The target is an outer membrane protein from Haliea, and the sequence used here may be just one domain of it. The site is a broad face of β-strands, carrying hydrophobic, aromatic and acidic residues, together with a helical stretch near the N-terminus.

Target sequence: MKNASIIKRSALVLAILGQAHIANAEDWTGSVALGLGSKELDSRLWQRADEQDSISLIADIGKASWPVSIAVDLHGTGIDKSDSADPYEGYTAELHLGVRRAWDIGGSGFQFYAGGGLAFGYAETKFGANPELSGDGRGTGYWAGLGLRYRINQQFSVGTDFRYADFNIKHIDDSDTSGSRQFSITATYHW

The starting design is a helical minibinder of 65 residues: LLERVRERLSVAEVLAAIHETFPRVFREYWRSKDGNGSIGSVLRFVRRYLAELVDELERRVERAQ

Predicted complex (target, then binder):
């Protein structure tokens, strides 16, 4: 069981994400994207950690006949100013589940997409000068996103992803959700 | 292993493995100082996450037996 190479392990996870097409008699399609960007969070709740860098894995699974695909997206964001005069750090990790639809824009090679669904997240902050503001928490909420990408060829696209998420943060406060906006540059593999 | 995951784990269990593994691995990447934002470090993070996810799926398959 520990004899699998890193290549085999990596192939297994990618195969799980795309395997619906191979494992079923139905004509399944999908895509996976890597996104790099930034995220703006609510300054009221996040203080100095309200702008974070992002890494995203964005996956679609479905059939060509479906009006939407199933979206399974992972977003990690963080900021680390531990070397500053007022040290702090923060991060989030989110799973976005839902549906997404893409439209081709004529024969131009551009595609627009939009989607939304449920979000599940974890967040943590650490403030050296204000330890009382430090903490962690889990939350659930909703996301909505849209993007524009260009298909370089049948297998690859480059593009952008804009995303809004709003969470209930149980640990910090009874009253409010924490909204965020995220922008990424993406590279997508299609099958 | 892939056939065993399909046979032994529900979609919900696979999603739980994905969701529970990602925050831990991302936190470790972010804190490692090797997380300097280069493309190489991002690809190492993705590879690390995929390996850890496979390990977690294997553990869940074994418990399901």
């Amino acid at each position: 069981m520990k004899n699998a190479s890193i290549i085999k392990r990596s192939a297994l996870v990618l195969a799980i994400l795309g395997q619906a097409h191979i494992a079923n008699a139905e004509d399944w399609t999908g895509s996976v994207a890597l996104g790099l960007g930034s995220k703006e969070l609510d300054s009221r709740l996040w203080q100095r950690a309200d702008e974070q860098d992002s890494i995203s894995l964005i996956a679609d699974i479905g059939k060509a006949s479906w009006p939407v695909s199933i979206a399974v997206d992972l977003h990690g964001t963080g900021i680390d100013k531990s070397d500053s005069a007022d040290p702090y750090e923060g991060y989030t990790a989110e799973l976005h589940l839902g549906v997404r639809r893409a439209w081709d824009i004529g024969g131009s090679g551009f595609q627009f997409y939009a989607g939304g669904g449920l979000a599940f997240g974890y967040a943590e902050t650490k403030f050296g000068a204000n330890p009382e503001l430090s903490g962690d928490g889990r939350g659930t909420g909703y996301w909505a996103g849209l993007g524009l990408r260009y298909r370089i060829n049948q297998q690859f696209s480059v593009g952008t992803d804009f995303r809004y998420a709003d969470f209930n943060i149980k640990h910090i406060d009874d009253s409010d959700t924490s909204g965020s906006r995220q922008f990424s540059i993406t590279a997508t593999y299609h099958w | 292993l892939l056939e065993r995951v399909r046979e032994r784990l529900s979609v919900a269990e696979v999603l739980a493995a994905i969701h529970e593994t990602f925050p831990r691995v991302f936190r470790e990447y972010w804190r490692s100082k090797d997380g300097n934002g280069s493309i190489g470090s991002v690809l190492r993070f993705v590879r690390r996450y995929l390996a850890e996810l496979v390990d977690e799926l294997e553990r869940r398959v074994e418990r399901a037996q």

Every structure and outcome here is computed, and none rests on a binding measurement.

At the start, binder helix 2 lies across the strands, running from target L95 and L97 to the acidic D80, E89 and E124. Helix 3 meets target L34, L36, I55 and L57 and continues to V13. Each step makes its substitutions on the incumbent, the best design so far, and is compared with it.

Step 1 makes R6M and V54L. In this binder, the pair is not predicted to alter binding appreciably. Position 6, in helix 1, has no stable contact with the target as either arginine or methionine. In helix 3, leucine rests against target V13 just as valine does. Binder H19 loses its packing with target L95 and F120, at no evident net cost. The starting design remains the incumbent.

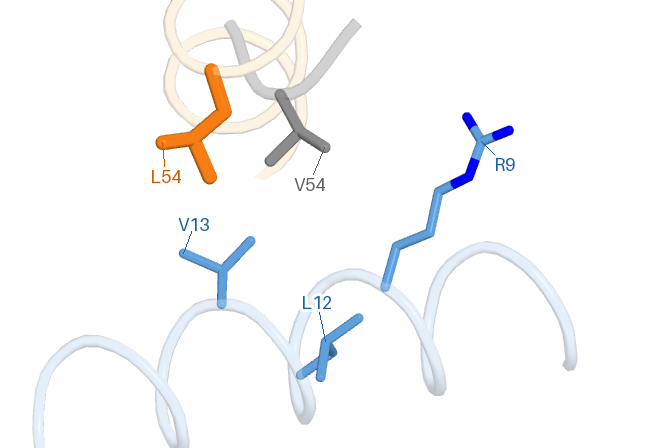
Binder V54L near target R9, L12 and V13, with the old side chain in gray, the new one in orange and target residues in blue. These views use one predicted model apiece and draw its polar contacts as dashes; the text counts only contacts that most of the models share.

Step 2 makes V42M and R47K, both in helix 3. By the model's reckoning, this variant is a weaker binder than the incumbent. Binder V42 sits among target L34, L36 and I55, and R47 lies against target I6. The variant cannot be placed reliably, so its new contacts are unknown. A long, flexible methionine may fit that hydrophobic cluster less well than a compact valine, but the lysine could also be responsible. Neither is kept.

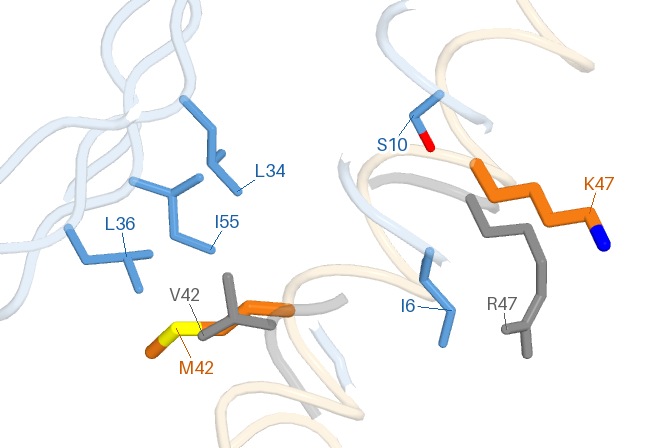
Binder V42M and R47K with target I6, S10, L34, L36 and I55.

Step 3 makes L1V and L15G. What they do, basically, is reduce predicted binding. Binder position 1 has no lasting contact, whereas L15, in helix 2, packs against target L97. No dependable pose emerges for the variant. Glycine removes a hydrophobic side chain and tends to destabilize helices, so L15G is the likelier cause, though it is not tested alone. The incumbent stays.

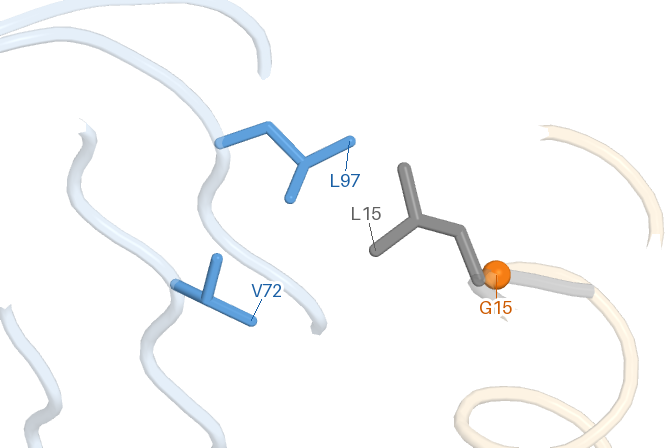
Binder L15G beside target V72 and L97.

Step 4 looks at R27N and R31V, in helix 2. Predicted call: they greatly reduce binding. In the incumbent, binder R27 lies on target Y91 and forms a salt bridge with E124, while R31 bridges to target E89 and E124. The variant has no trustworthy pose. Losing both positive charges opposite this acidic patch is a plausible reason, although the share of each cannot be separated. Both substitutions are dropped.

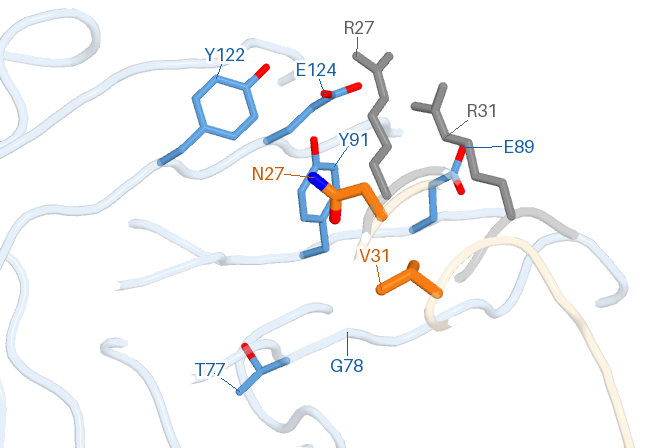
Binder R27N and R31V, laid onto the earlier design's pose, near target E89, Y91, Y122 and E124.

Step 5 makes R31H and R47E. In this binder, they are predicted to boost binding. Binder H31 trades the arginine's salt bridges for a hydrogen bond to target E89, and it no longer holds a positive charge close to target K126. Position 47 exchanges packing on target I6 for a backbone hydrogen bond with target R9, and binder V5 picks up target I16. Relief of charge repulsion may help, but either substitution could account for the gain. Arginine is evidently dispensable at 31. This variant becomes the incumbent.

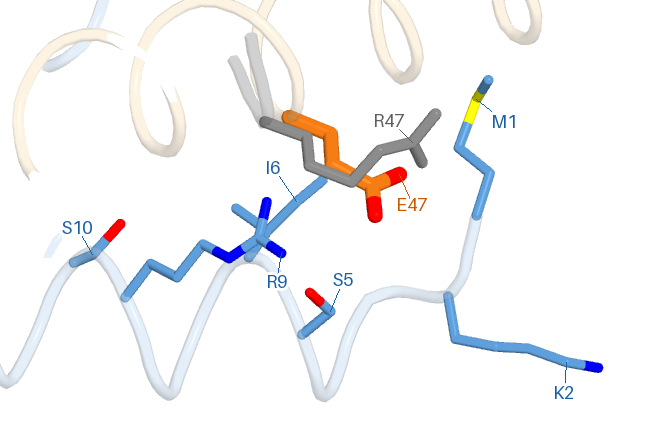
Binder R47E near target K2, I6, R9 and S10.

Step 6 makes H19F and W30F, both in helix 2. By the model's reckoning, this variant is a stronger binder than the incumbent. Binder F19 keeps the histidine's contacts with target L95 and F120 and adds A93 and E94. Binder F30 keeps the tryptophan's contacts with target G78 and I79 and extends to D80, E89 and Y91. A nonpolar ring probably suits the surroundings of 19, and a smaller ring may settle more closely against the strands at 30. Both are carried forward, with the credit undivided.

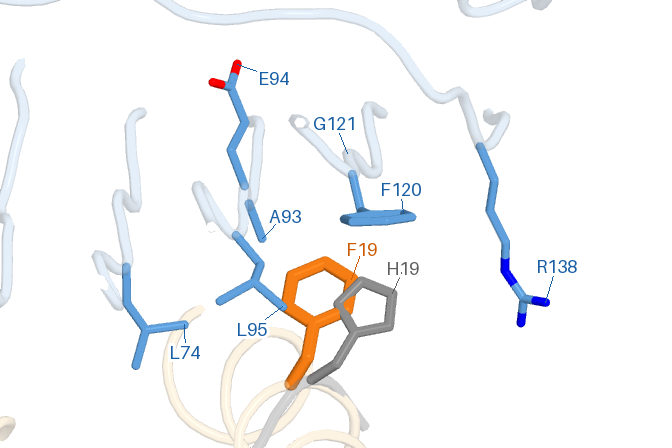
Binder H19F among target A93, E94, L95 and F120.

Step 7 makes R27V and L43K. What they do, basically, is cut predicted binding sharply. In the incumbent, binder R27 hydrogen-bonds to target Y91 and Y122 and pairs with E124, but valine retains only the packing on Y91. In helix 3, L43 just grazes target I6 and L34, while lysine lies against target K2 and I6. Binder H31 gains contact with target Y91 as binder F26 loses it. The missing polar bonds at 27 would fit step 4 too, though here a lysine beside another lysine may add to the cost. Neither substitution is kept.

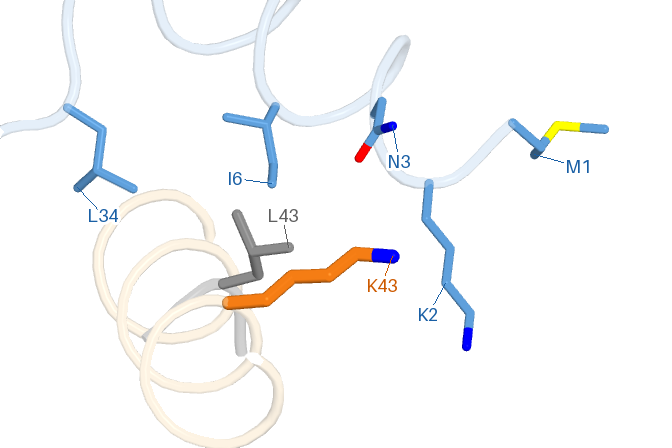
Binder L43K near target K2, I6 and L34.

Step 8 looks at P23H alone. Predicted call: it enhances binding. In the incumbent, this helix 2 proline touches only target A93. Histidine keeps that contact, packs against target Y122 and forms a hydrogen bond to target Y91. A ring with polar nitrogens seems well matched to these tyrosines, and removing a proline may also steady the helix. P23H joins the incumbent.

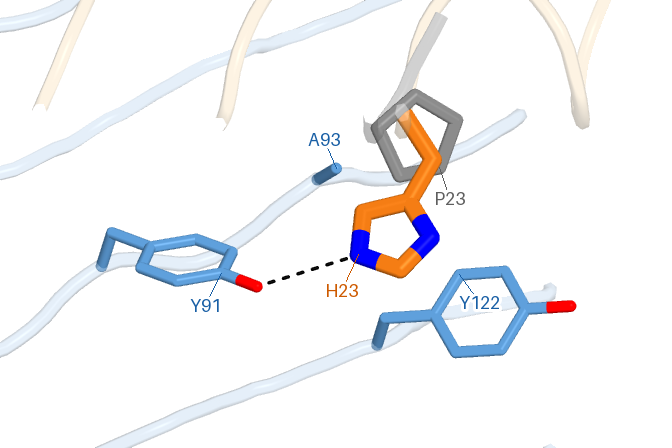
Binder P23H with target Y91, A93 and Y122.

Step 9 makes V46I, in helix 3. In this binder, it is expected to make little difference to binding. Valine packs against target L57, and isoleucine reaches target L34 as well. There appears to be room for the extra carbon but no clear benefit from it, and the incumbent keeps V46.

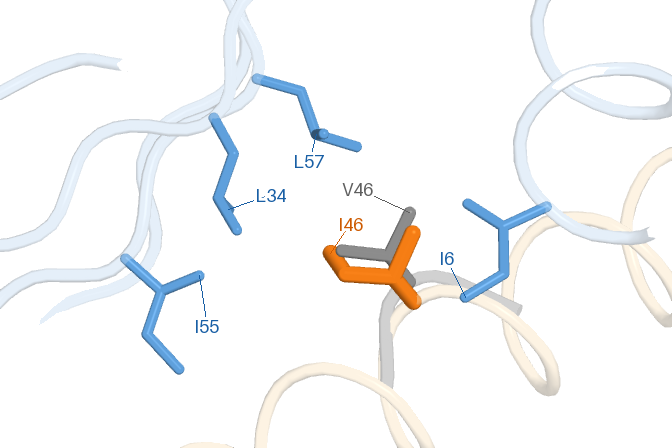
Binder V46I among target L34, I55 and L57.

Step 10 makes D55E, also in helix 3. By the model's reckoning, the variant is about as good a binder as the incumbent. The salt bridge that binder D55 makes with target R9 in the starting design is already absent, and neither acid holds a consistent contact. Helix 1 gains some packing on target I16 and Q19 without changing the outcome. D55E is not adopted.

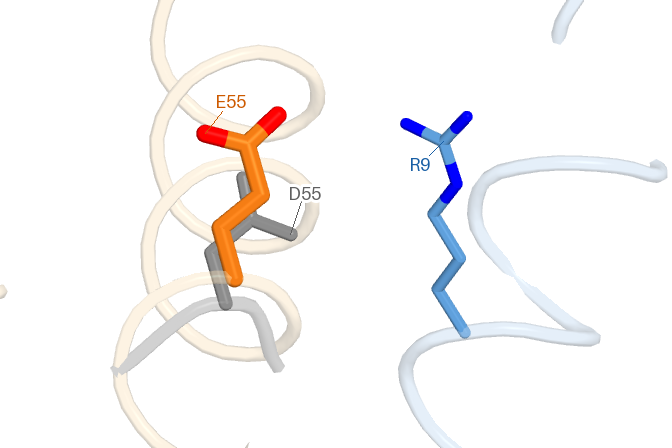
Binder D55E near target R9.

Step 11 makes L2Y and I18V. What they do, basically, is leave predicted binding about where it was. In helix 1, L2 only brushes target A15, while tyrosine packs against target A15 and I16 and hydrogen-bonds to the backbone of A20. In helix 2, valine preserves the isoleucine's contact with target L74. Either both changes matter little or they offset each other, and the incumbent is unchanged.

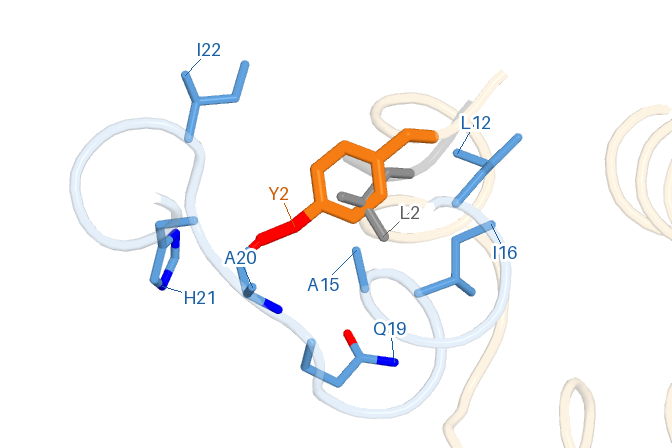
Binder L2Y beside target A15, I16 and A20.

Step 12 looks at H23F. Predicted call: it reduces binding. Phenylalanine packs against target Y91, A93 and Y122 but cannot make the histidine's hydrogen bond to Y91. Binder F19 also loses touch with target F120 and G121, and new contacts near the target's N-terminus do not compensate. Together with step 8, this suggests that histidine offers more than bulk or the removal of proline, probably through its hydrogen bond. H23 stays.

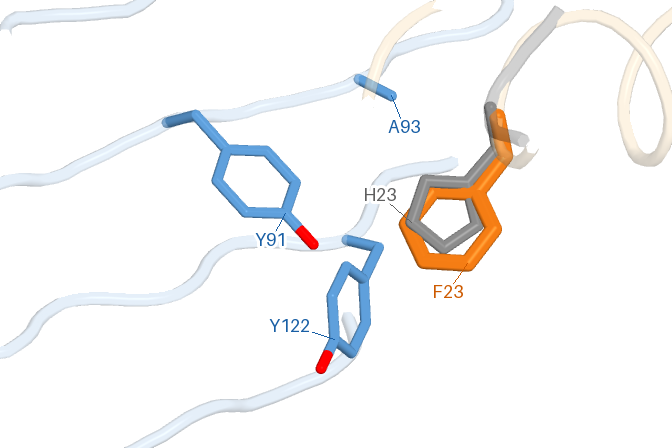
Binder H23F with target Y91, A93 and Y122.

Step 13 makes F19N. In this binder, it is predicted to reduce binding. Binder F19 spans target A93, E94, L95, F120, G121 and Y122, whereas asparagine reaches only L95. A small polar amide probably leaves this largely nonpolar surface poorly covered, and a new contact between binder V54 and target L12 does not offset that. The incumbent keeps F19.

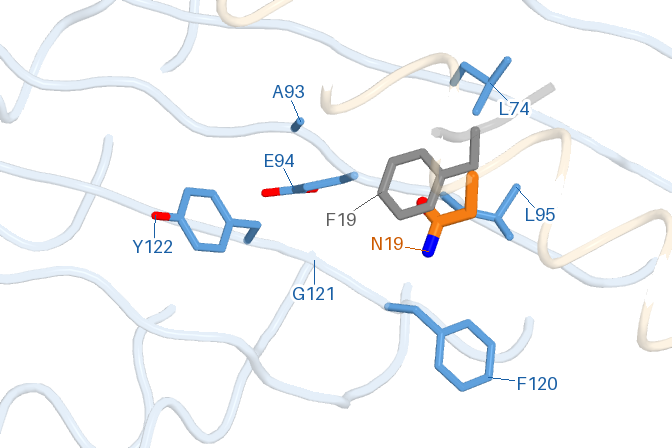
Binder F19N among target A93, L95, F120, G121 and Y122.

Step 14 makes F26L and V46F. By the model's reckoning, this variant is a far weaker binder than the incumbent. In helix 2, F26 covers target G76, T77 and Y91, while leucine gives up T77 and touches A93. At binder 46, phenylalanine adds target L34 and I55 to L57. The binder shifts on the target, and its F19, H23 and F30 lose target F120, A93 and I79 respectively. Less bulk at 26, more at 46, or both may unseat helix 2. Neither is carried forward.

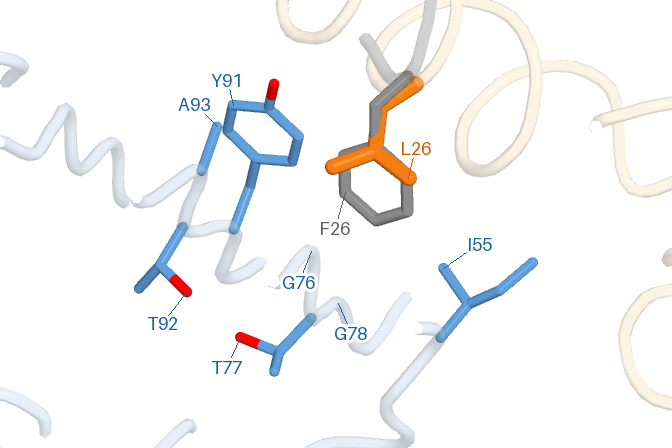
Binder F26L near target G76, T77, Y91 and A93.

Step 15 makes F30N and L53N. What they do, basically, is lower predicted binding a great deal. Binder F30 spreads over target G78, I79, D80, E89, G90 and Y91, while L53, in helix 3, has no persistent contact in the incumbent. The variant yields no reliable placement. Glycines leave a flat patch that a ring can cover, so losing F30 is the more obvious explanation, but asparagine at 53 could also disturb the binder's fold. Both are discarded.

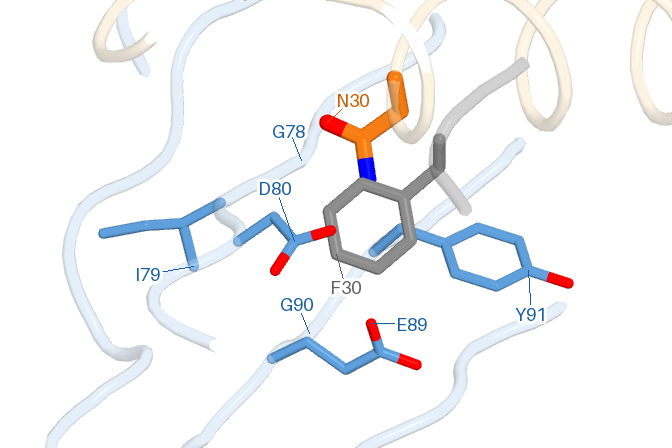
Binder F30N over target G78, I79, D80, E89, G90 and Y91.

The best design overall is the one from step 8, carrying H19F, P23H, W30F, R31H and R47E. It is predicted to bind far better than the starting design, and its interface is modelled with confidence.

Final sequence: LLERVRERLSVAEVLAAIFETFHRVFREYFHSKDGNGSIGSVLRFVERYLAELVDELERRVERAQ

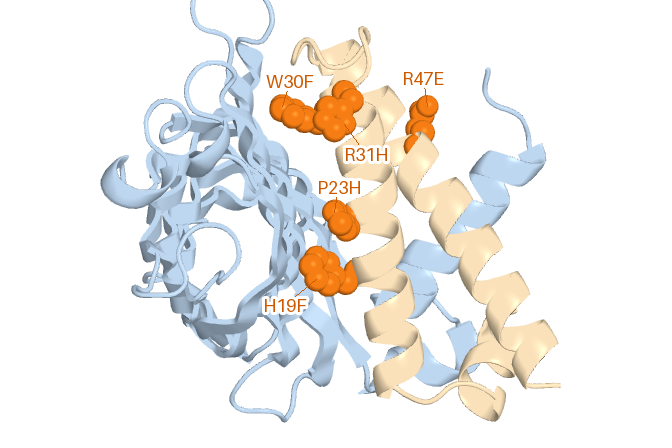
The final complex, with the target in pale blue, the binder in pale orange and the side chains that differ from the start as orange spheres.

The predictions favor a binder whose helix 2 lays aromatic rings along the target's strands. Binder F19 covers target L95 and F120, and F22, which is never varied, covers L74 to G76. F26 and F30 lie over the glycine-rich surface around target G76, G78 and G90. Between and beside these rings, polar side chains are favored: histidine at binder 23 for target Y91, arginine at 27 against the same tyrosine, and histidine at 31 for target E89. The evidence is most direct at 19 and 23, since 26, 27, 30 and 31 change only in paired substitutions.

Around this core, the predictions favor keeping hydrophobic side chains: binder L15 on target L97, isoleucine or valine at 18 on target L74, V42 among target L34, L36 and I55, and valine or isoleucine at 46 on target L57. Extra contacts from helix 1 bring no clear predicted gain. The substitutions to avoid are asparagine at binder 19 and phenylalanine at 23. With less certainty about the cause, the predictions also disfavor short side chains at 27, loss of the ring at 26 or 30, glycine at 15, methionine at 42, lysine at 43 and phenylalanine at 46.